# Nanobody substitutions against a DUF1653 domain-containing protein

The target is a DUF1653 domain-containing protein.

Target sequence: MNLPAPAVPGIYRHYKGQRYRVLGTARHSETLEPMVVYQALYGEHGLWVRPAAMFAETVDLHGTPTARFALEQAEADPAGNTPAPAGMNP

Starting nanobody (numbered sequentially, not by an antibody scheme): EVQLVESGGGVVQPGGSLRLSCAASGFTFSDYAMYWYRQAAGIERELIASILDDGTTTYADSVKGRFTISRDNSENTMYLQMNSLRAEDTGLYYCVKPLDDDDDDLTLSGVWGQGTLVTVSS

Structure prediction before any mutation:
Amino acid sequence: MNLPAPAVPGIYRHYKGQRYRVLGTARHSETLEPMVVYQALYGEHGLWVRPAAMFAETVDLHGTPTARFALEQAEADPAGNTPAPAGMNP
Amino acid sequence: EVQLVESGGGVVQPGGSLRLSCAASGFTFSDYAMYWYRQAAGIERELIASILDDGTTTYADSVKGRFTISRDNSENTMYLQMNSLRAEDTGLYYCVKPLDDDDDDLTLSGVWGQGTLVTVSS
């Protein structure tokens, strides 16, 4: 089973203009599906979760393919570690 | 309660200028992208300008170079400076705040003001 690369922790811009902080990727305890965990940077700063494939997809915005979430600033994970780029060596 | 109150509409001759204001309350204004939409009679609502929380702006082609969106976060107010007005700019102008969600709905969802009427008459 091939899993998508984990979303880079950091600040993302949703295509509707709102910002979120991706905290990391978790696994669904029953299905093992990777789930991106992210926090709204507006309102009550609520936590959200979305399947990693949906998080990473493009949407059709008036006929134009647009990233659902676009990375604006990579951050170290909550433990202070620098996020690994896709395809990194251990 | 979220409230958005537009003002500054009126009657103006072609080539004239108007400045619209949107006074916002009931939420942390500086955290949100904000939008101006307009609706002319018999036409669907048109997104004409947006401004992100960091000040980044986007415009519809129909208004680029003539309209300027701005915000003053200390006054919880968004503005639309409208220059070189044309008859086709006539319509009801709304400010819009996005909902507190990440839904995939691409329709005109959000919290809408009551609108302010702009009439460009020759």

All structures and outcomes here are computed rather than measured, so real binding may differ.

## Step 1: D102M

D102M in CDR3 is expected to hurt, so the starting design remains the template, the best design so far. The binder's Asp102 rests against the target's Tyr20, Tyr38 and Trp48, hydrogen bonds to Tyr38 and forms a salt bridge with Arg50. Methionine offers packing but no carboxylate, which may be why the variant cannot be placed reliably on the target.

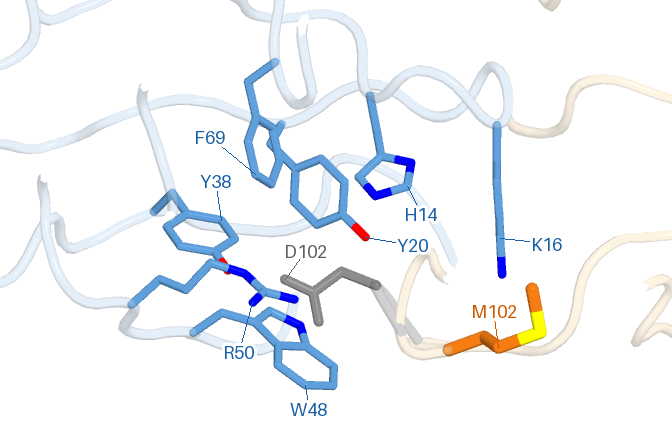
D102M laid onto the template's pose, with the old side chain gray, the new one orange and target residues including Tyr38 and Arg50 blue. Each close-up shows one of several predicted models, with close polar atoms joined by dashes; the discussion ignores those that don't recur across predictions.

## Step 2: Y32W, A33S, D101T, D103G

Predicted affinity falls with Y32W and A33S in CDR1 plus D101T and D103G in CDR3. In the template, the CDR1 pair meets the target's Tyr42, Gly43, Gly17 and Gln18, while the aspartates bond through their backbones to its Tyr20, Tyr42 and Lys16. The variant's pose is uncertain, and no single substitution can be blamed.

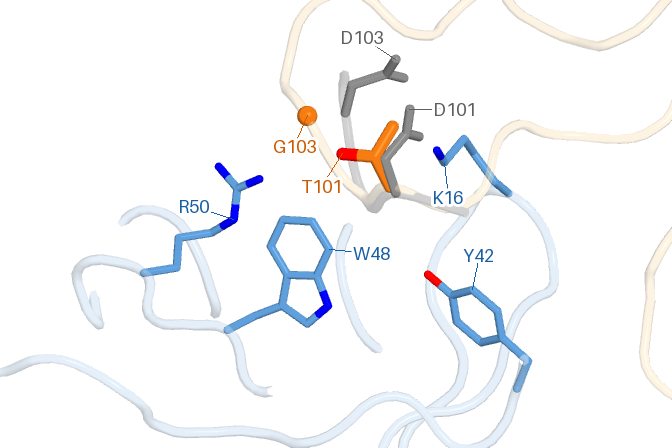
D101T and D103G with target residues Lys16, Tyr42, Trp48 and Arg50.

## Step 3: A33H

A33H in CDR1 makes predicted binding much weaker. The binder's Ala33 lies against the target's Gly17, and its backbone hydrogen bonds to Gln18. No dependable pose emerges with histidine, whose ring is probably too large for so close an approach to the target's main chain.

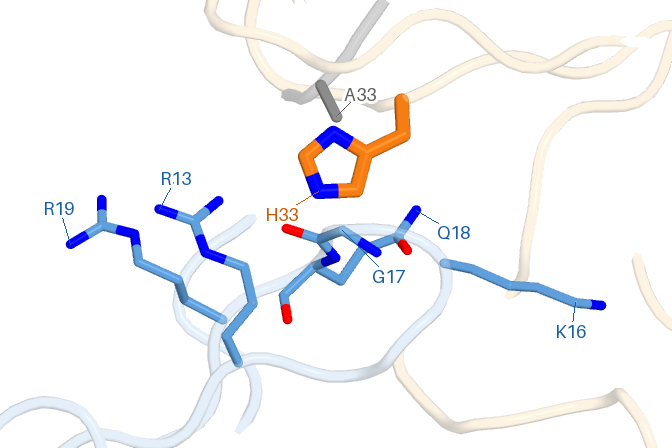
A33H with target residues Arg13, Lys16, Gly17, Gln18 and Arg19.

## Step 4: Y35R, L52E, D102F, D105A

Together, Y35R, L52E, D102F and D105A are expected to hurt badly. The template's Tyr35 and Asp105 bond to the target's Lys16, Leu52 covers its Arg13 and Gly17, and Asp102 pairs with its Arg50. Each substitution alters a charge at the interface, but their effects cannot be separated, and the new contacts are unresolved.

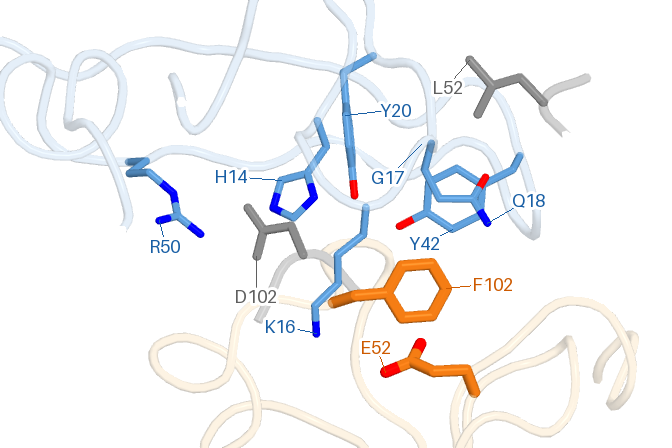
D102F and L52E with target residues including Gly17, Tyr20 and Arg50.

## Step 5: L106I

L106I in CDR3 leaves predicted affinity about the same and is not kept. The binder's Leu106 leans on the target's Tyr15 and Leu61, whereas isoleucine makes no lasting contact. This hydrophobic contact therefore seems to contribute little.

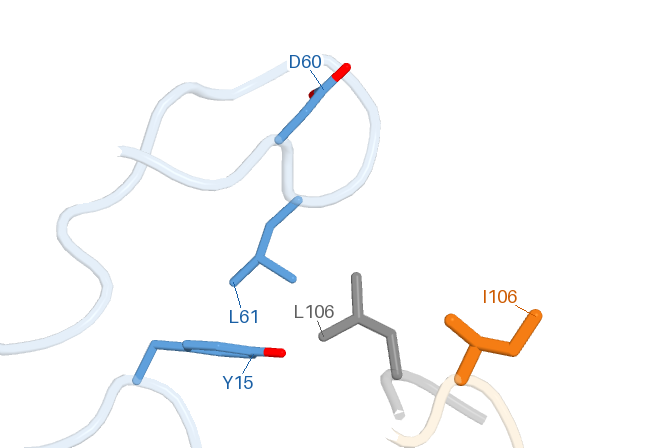
L106I with target residues Tyr15, Asp60 and Leu61.

## Step 6: D102I

Predicted binding is weaker with D102I. Isoleucine cannot reproduce the aspartate's hydrogen bond to the target's Tyr38 or its salt bridge with Arg50, and the complex is poorly defined. As with methionine, the result suggests that this site wants a negative charge despite its aromatic lining.

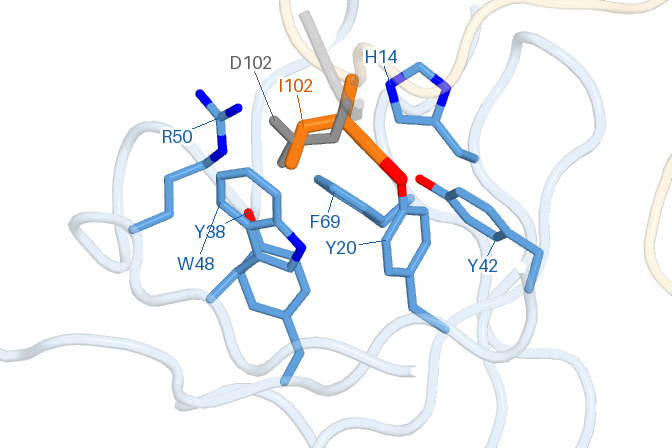
D102I with target residues including Tyr20, Tyr38, Trp48 and Arg50.

## Step 7: D31T

D31T in CDR1 is expected to make little difference, and the template stays. Threonine sits against the target's Tyr42 as aspartate does, so that contact apparently needs no charge. Elsewhere, the binder's Tyr32 gains packing with the target's Gly43, and Asp102 loses its backbone bond to Arg50.

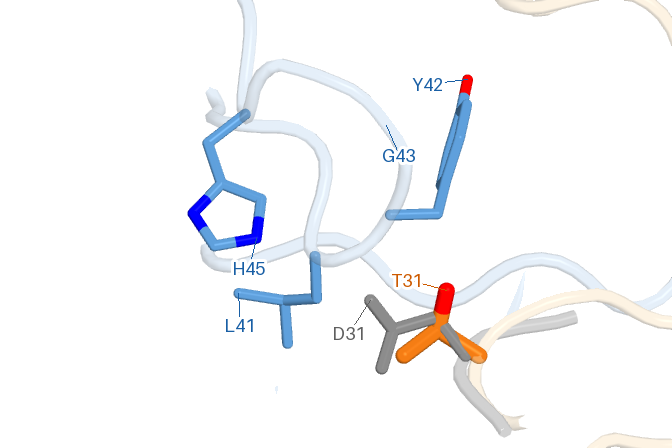
D31T with target residues Leu41, Tyr42, Gly43 and His45.

## Step 8: L52E

With L52E in CDR2, predicted affinity falls sharply. The binder's Leu52 lies over the target's Arg13 and Gly17. Glutamate might look like a partner for that arginine, yet it yields no reliable pose. Burying a charge beside Gly17 may cost more than any pairing returns.

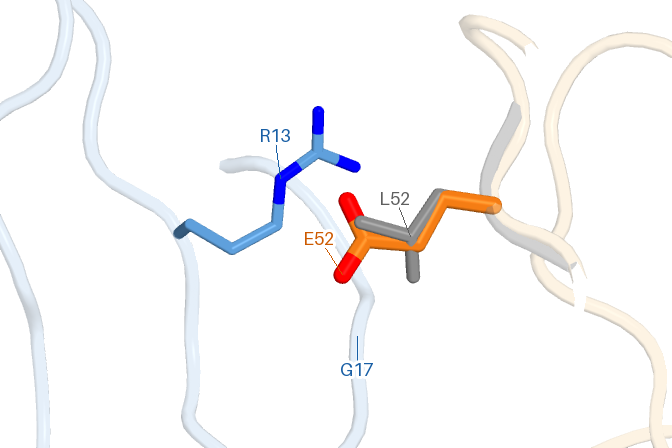
L52E laid onto the template's pose, with target residues Arg13 and Gly17.

## Step 9: Y35R

Y35R in CDR1 is expected to hurt. The binder's Tyr35 hydrogen bonds to the backbone of the target's Lys16, which arginine only grazes. The binder shifts, gaining contacts with the target's Gly43 and Gln18, but Tyr32 loses its packing with Tyr42 and its bond to Gly43, and Ala33 leaves Gly17. The gains apparently do not cover the losses.

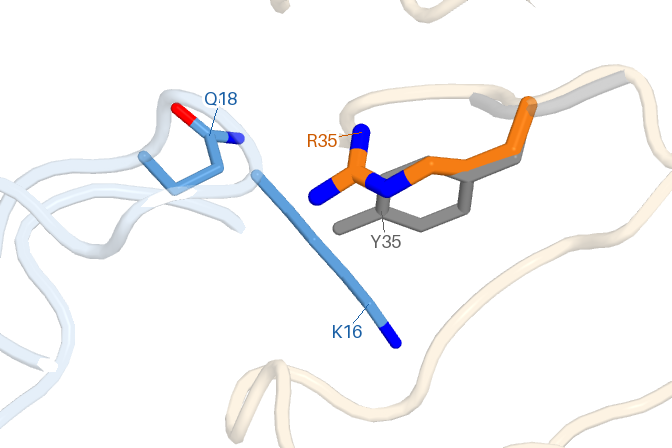
Y35R with target residues Lys16 and Gln18, the old binder laid onto the new pose.

## Step 10: D53Q, D100Y, D103W, D105L

Predicted binding is far weaker with D53Q in CDR2 and D100Y, D103W and D105L in CDR3. The template's Asp53 forms salt bridges with the target's Arg13 and Arg19, and the other aspartates contact its Tyr42 or Lys16. Lost charge or added bulk could be responsible, but there is no trustworthy pose to decide.

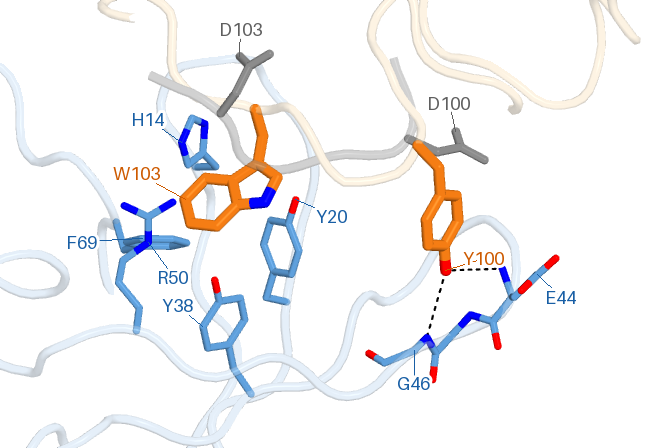
D100Y and D103W with target residues including Tyr20, Tyr38, Glu44 and Arg50.

## Step 11: Y32L, L52Q, P98Y, D102Q

Combining Y32L, L52Q, P98Y and D102Q makes predicted affinity fall steeply. The first three replace side chains that rest on the target's Tyr42, Gly17 and Gln18, respectively. Glutamine at binder position 102 can hydrogen bond but cannot form a salt bridge with the target's Arg50. Both the pose and the share of each substitution remain unclear.

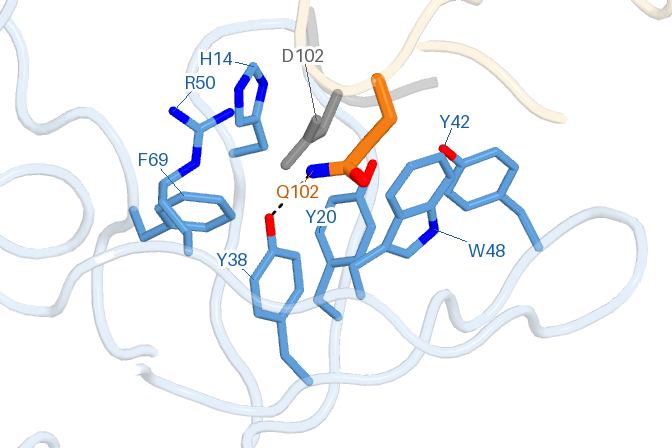
D102Q with target residues including His14, Tyr38 and Arg50.

## Step 12: D53S, T58S, D100N, D101P

D53S and T58S in CDR2, with D100N and D101P in CDR3, are expected to hurt greatly. Serine removes the charge that pairs the binder's Asp53 with the target's Arg13 and Arg19, while Thr58 has no regular contact to lose. Proline could distort the loop where the binder's Asp100 and Asp101 meet the target's Tyr42. Without a settled pose, these are only possibilities.

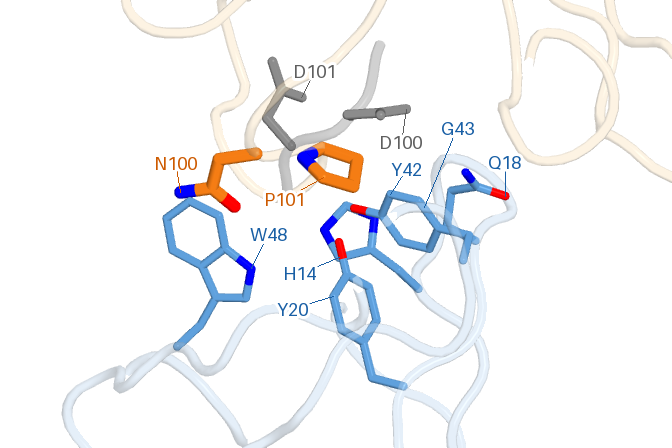
D101P and D100N with target residues including Tyr20, Tyr42 and Trp48.

## Step 13: L52H, D102M, D105Y, S109T

Predicted affinity falls a long way with L52H, D102M, D105Y and S109T. D102M is already unfavorable alone. The others alter the binder's packing over the target's Arg13 and Gly17 and two positions near its Lys16. They may add to the damage, though the new contacts cannot be read with confidence.

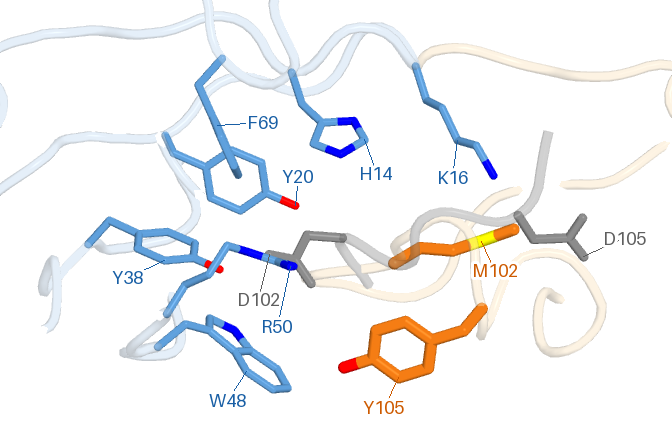
D102M and D105Y with target residues including Lys16, Tyr38 and Arg50.

## Step 14: D100N, D103S, L106P, T107S

The CDR3 set D100N, D103S, L106P and T107S gives weaker predicted binding, so the template is still the starting design. There, the first three positions contact the target's Tyr42, Lys16 and Tyr15, respectively, and Thr107 has no consistent partner. Proline may restrict the loop's shape, but the doubtful pose cannot confirm this.

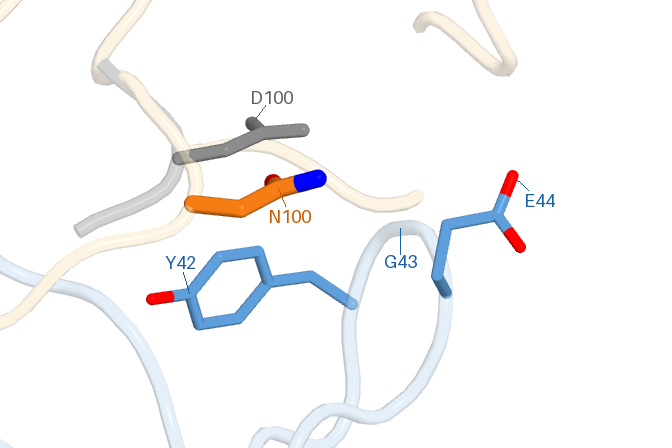
D100N with target residues Tyr42, Gly43 and Glu44.

## Step 15: T56R

T56R in CDR2 is expected to help, and this variant becomes the template. The binder's Thr56 makes no persistent contact, whereas the longer arginine reaches the target's Glu72 and forms a salt bridge. That attraction seems to outweigh the repulsion from the target's nearby Arg13.

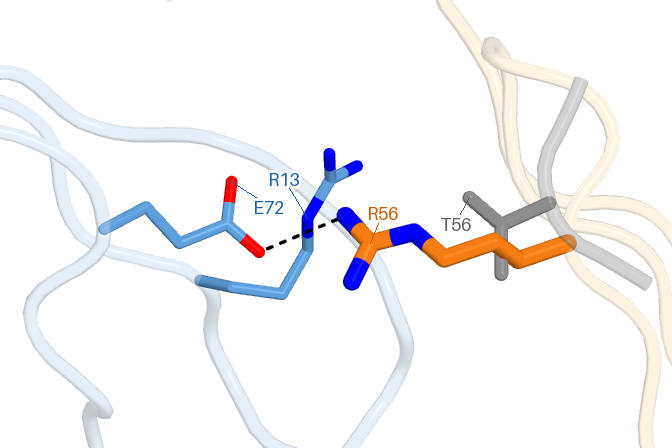
T56R with target residues Arg13 and Glu72.

## Step 16: D31S, D100N, D103A, L106I

Predicted affinity rises with D31S, D100N, D103A and L106I, and all four join the template. The binder's old Asp31 and Asp100 both rest on the target's Tyr42. Now Ser31 lies against the target's Gly43 with a bond between their backbones, while Asn100 hydrogen bonds to its Tyr20, Tyr38 and Tyr42 and sits against Trp48. Ala103 keeps the backbone bond to the target's Lys16, and Ile106 lets go of Tyr15.

The whole binder also moves. Its Ala33 leaves the target's Gly17 and Gln18, its Tyr32 switches a hydrogen bond from Gly43 to Glu44, and its Leu99 reaches Trp48. This step alone cannot assign credit.

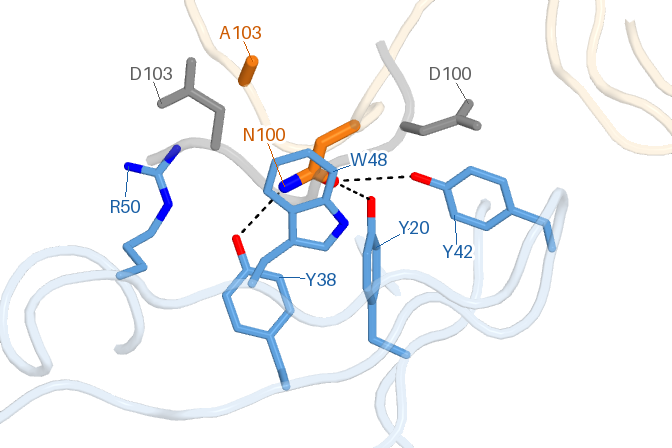
D100N and D103A with target residues including Tyr20, Tyr38 and Tyr42, the old binder laid onto the new pose.

## Step 17: S31D

The reversal S31D makes predicted binding weaker, so serine stays. Aspartate returns to the target's Tyr42 in place of Gly43, and the binder's Asp101 loses a hydrogen bond to the target's Gln18. Ser31 thus contributes in this template, perhaps because a small neutral side chain allows a closer approach.

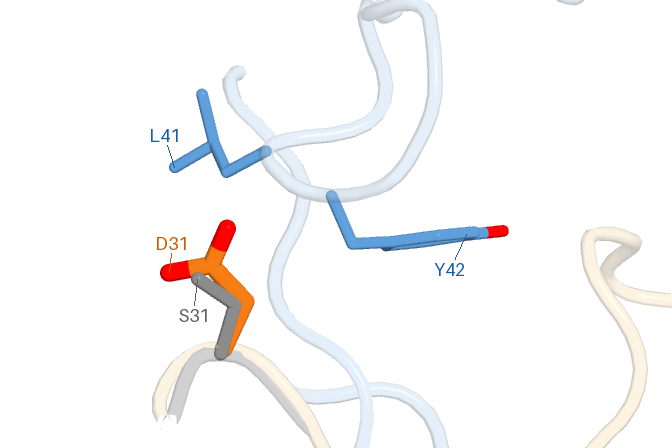
S31D with target residues Leu41 and Tyr42, the old binder laid onto the new pose.

## Step 18: D53T

With D53T in CDR2, predicted binding is stronger, and the substitution is kept. In the shifted template, the binder's Asp53 has no salt bridges and only brushes the target's Gln18 and Tyr42. Threonine hardly reaches Gln18 either, so direct contacts do not explain the gain.

The benefit may come from shedding an unpaired charge or from adjustments elsewhere. The binder's Tyr35 and Arg56 gain hydrogen bonds to the target's Lys16 and Tyr15 backbone, respectively, while Ser31 trades its backbone bond with Gly43 for one with Gln18.

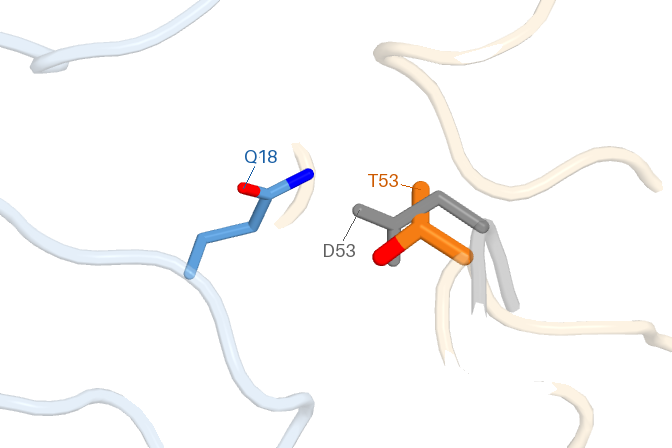
D53T with target residue Gln18, the old binder laid onto the new pose.

## Step 19: N100D

The reversal N100D is expected to hurt severely, so asparagine stays. The binder's Asn100 bonds to the target's Tyr20, Tyr38 and Tyr42 beside Trp48, whereas aspartate gives no convincing pose. The two side chains are nearly the same shape, which suggests that the site needs the amide's hydrogen bond donor or tolerates a charge poorly.

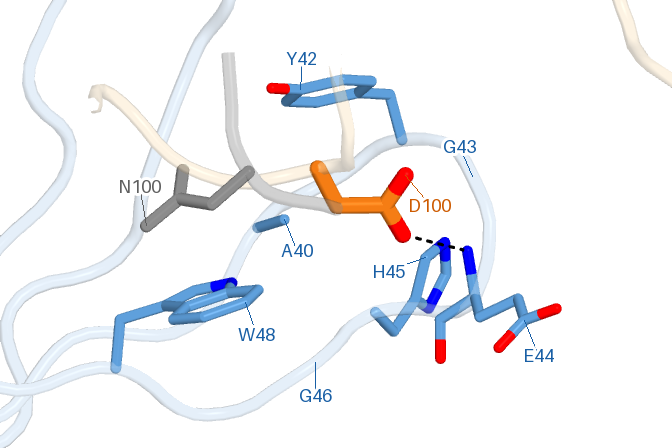
N100D with target residues including Tyr42, Glu44 and Trp48.

## The resulting design

The best design comes from step 18 and carries D31S, D53T, T56R, D100N, D103A and L106I. Its predicted binding is far stronger than that of the start, and its interface is modelled with confidence.

Final sequence: EVQLVESGGGVVQPGGSLRLSCAASGFTFSSYAMYWYRQAAGIERELIASILTDGRTTYADSVKGRFTISRDNSENTMYLQMNSLRAEDTGLYYCVKPLNDDADDITLSGVWGQGTLVTVSS

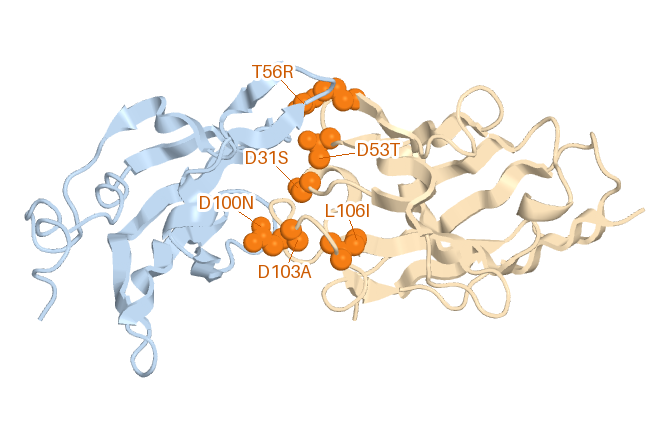
The final complex, with the target pale blue, the binder pale orange and the side chains that differ from the start as orange spheres.

## What this target wants from a binder

The predictions favor an interface centered on CDR3, with a neutral amide at binder position 100 among the target's tyrosines and a carboxylate at 102. In the final pose, Asp102 pairs with the target's Arg50 and Arg68 and hydrogen bonds to His14 and Tyr38. Around this core, the binder's Leu99 covers the target's Trp48, Asp101 bonds to its Lys16, Gln18 and Tyr42, and Asp104 pairs with its Arg68.

In CDR1 and CDR2, they favor serine at 31, tyrosine at 35, hydrophobic leucine at 52, neutral threonine at 53 and arginine at 56. The binder's Tyr35, Leu52 and Arg56 end up around the target's Lys16, with Arg56 bonding to backbone instead of Glu72, while Tyr32 lies on the target's Tyr42 and Gly43. Leucine and isoleucine appear interchangeable at binder position 106.

The predictions argue against hydrophobic replacements for Asp102, histidine at 33, arginine at 35, glutamate at 52, and a return to aspartate at 31 or 100. Negative charge seems most useful where a target arginine is positioned to receive it.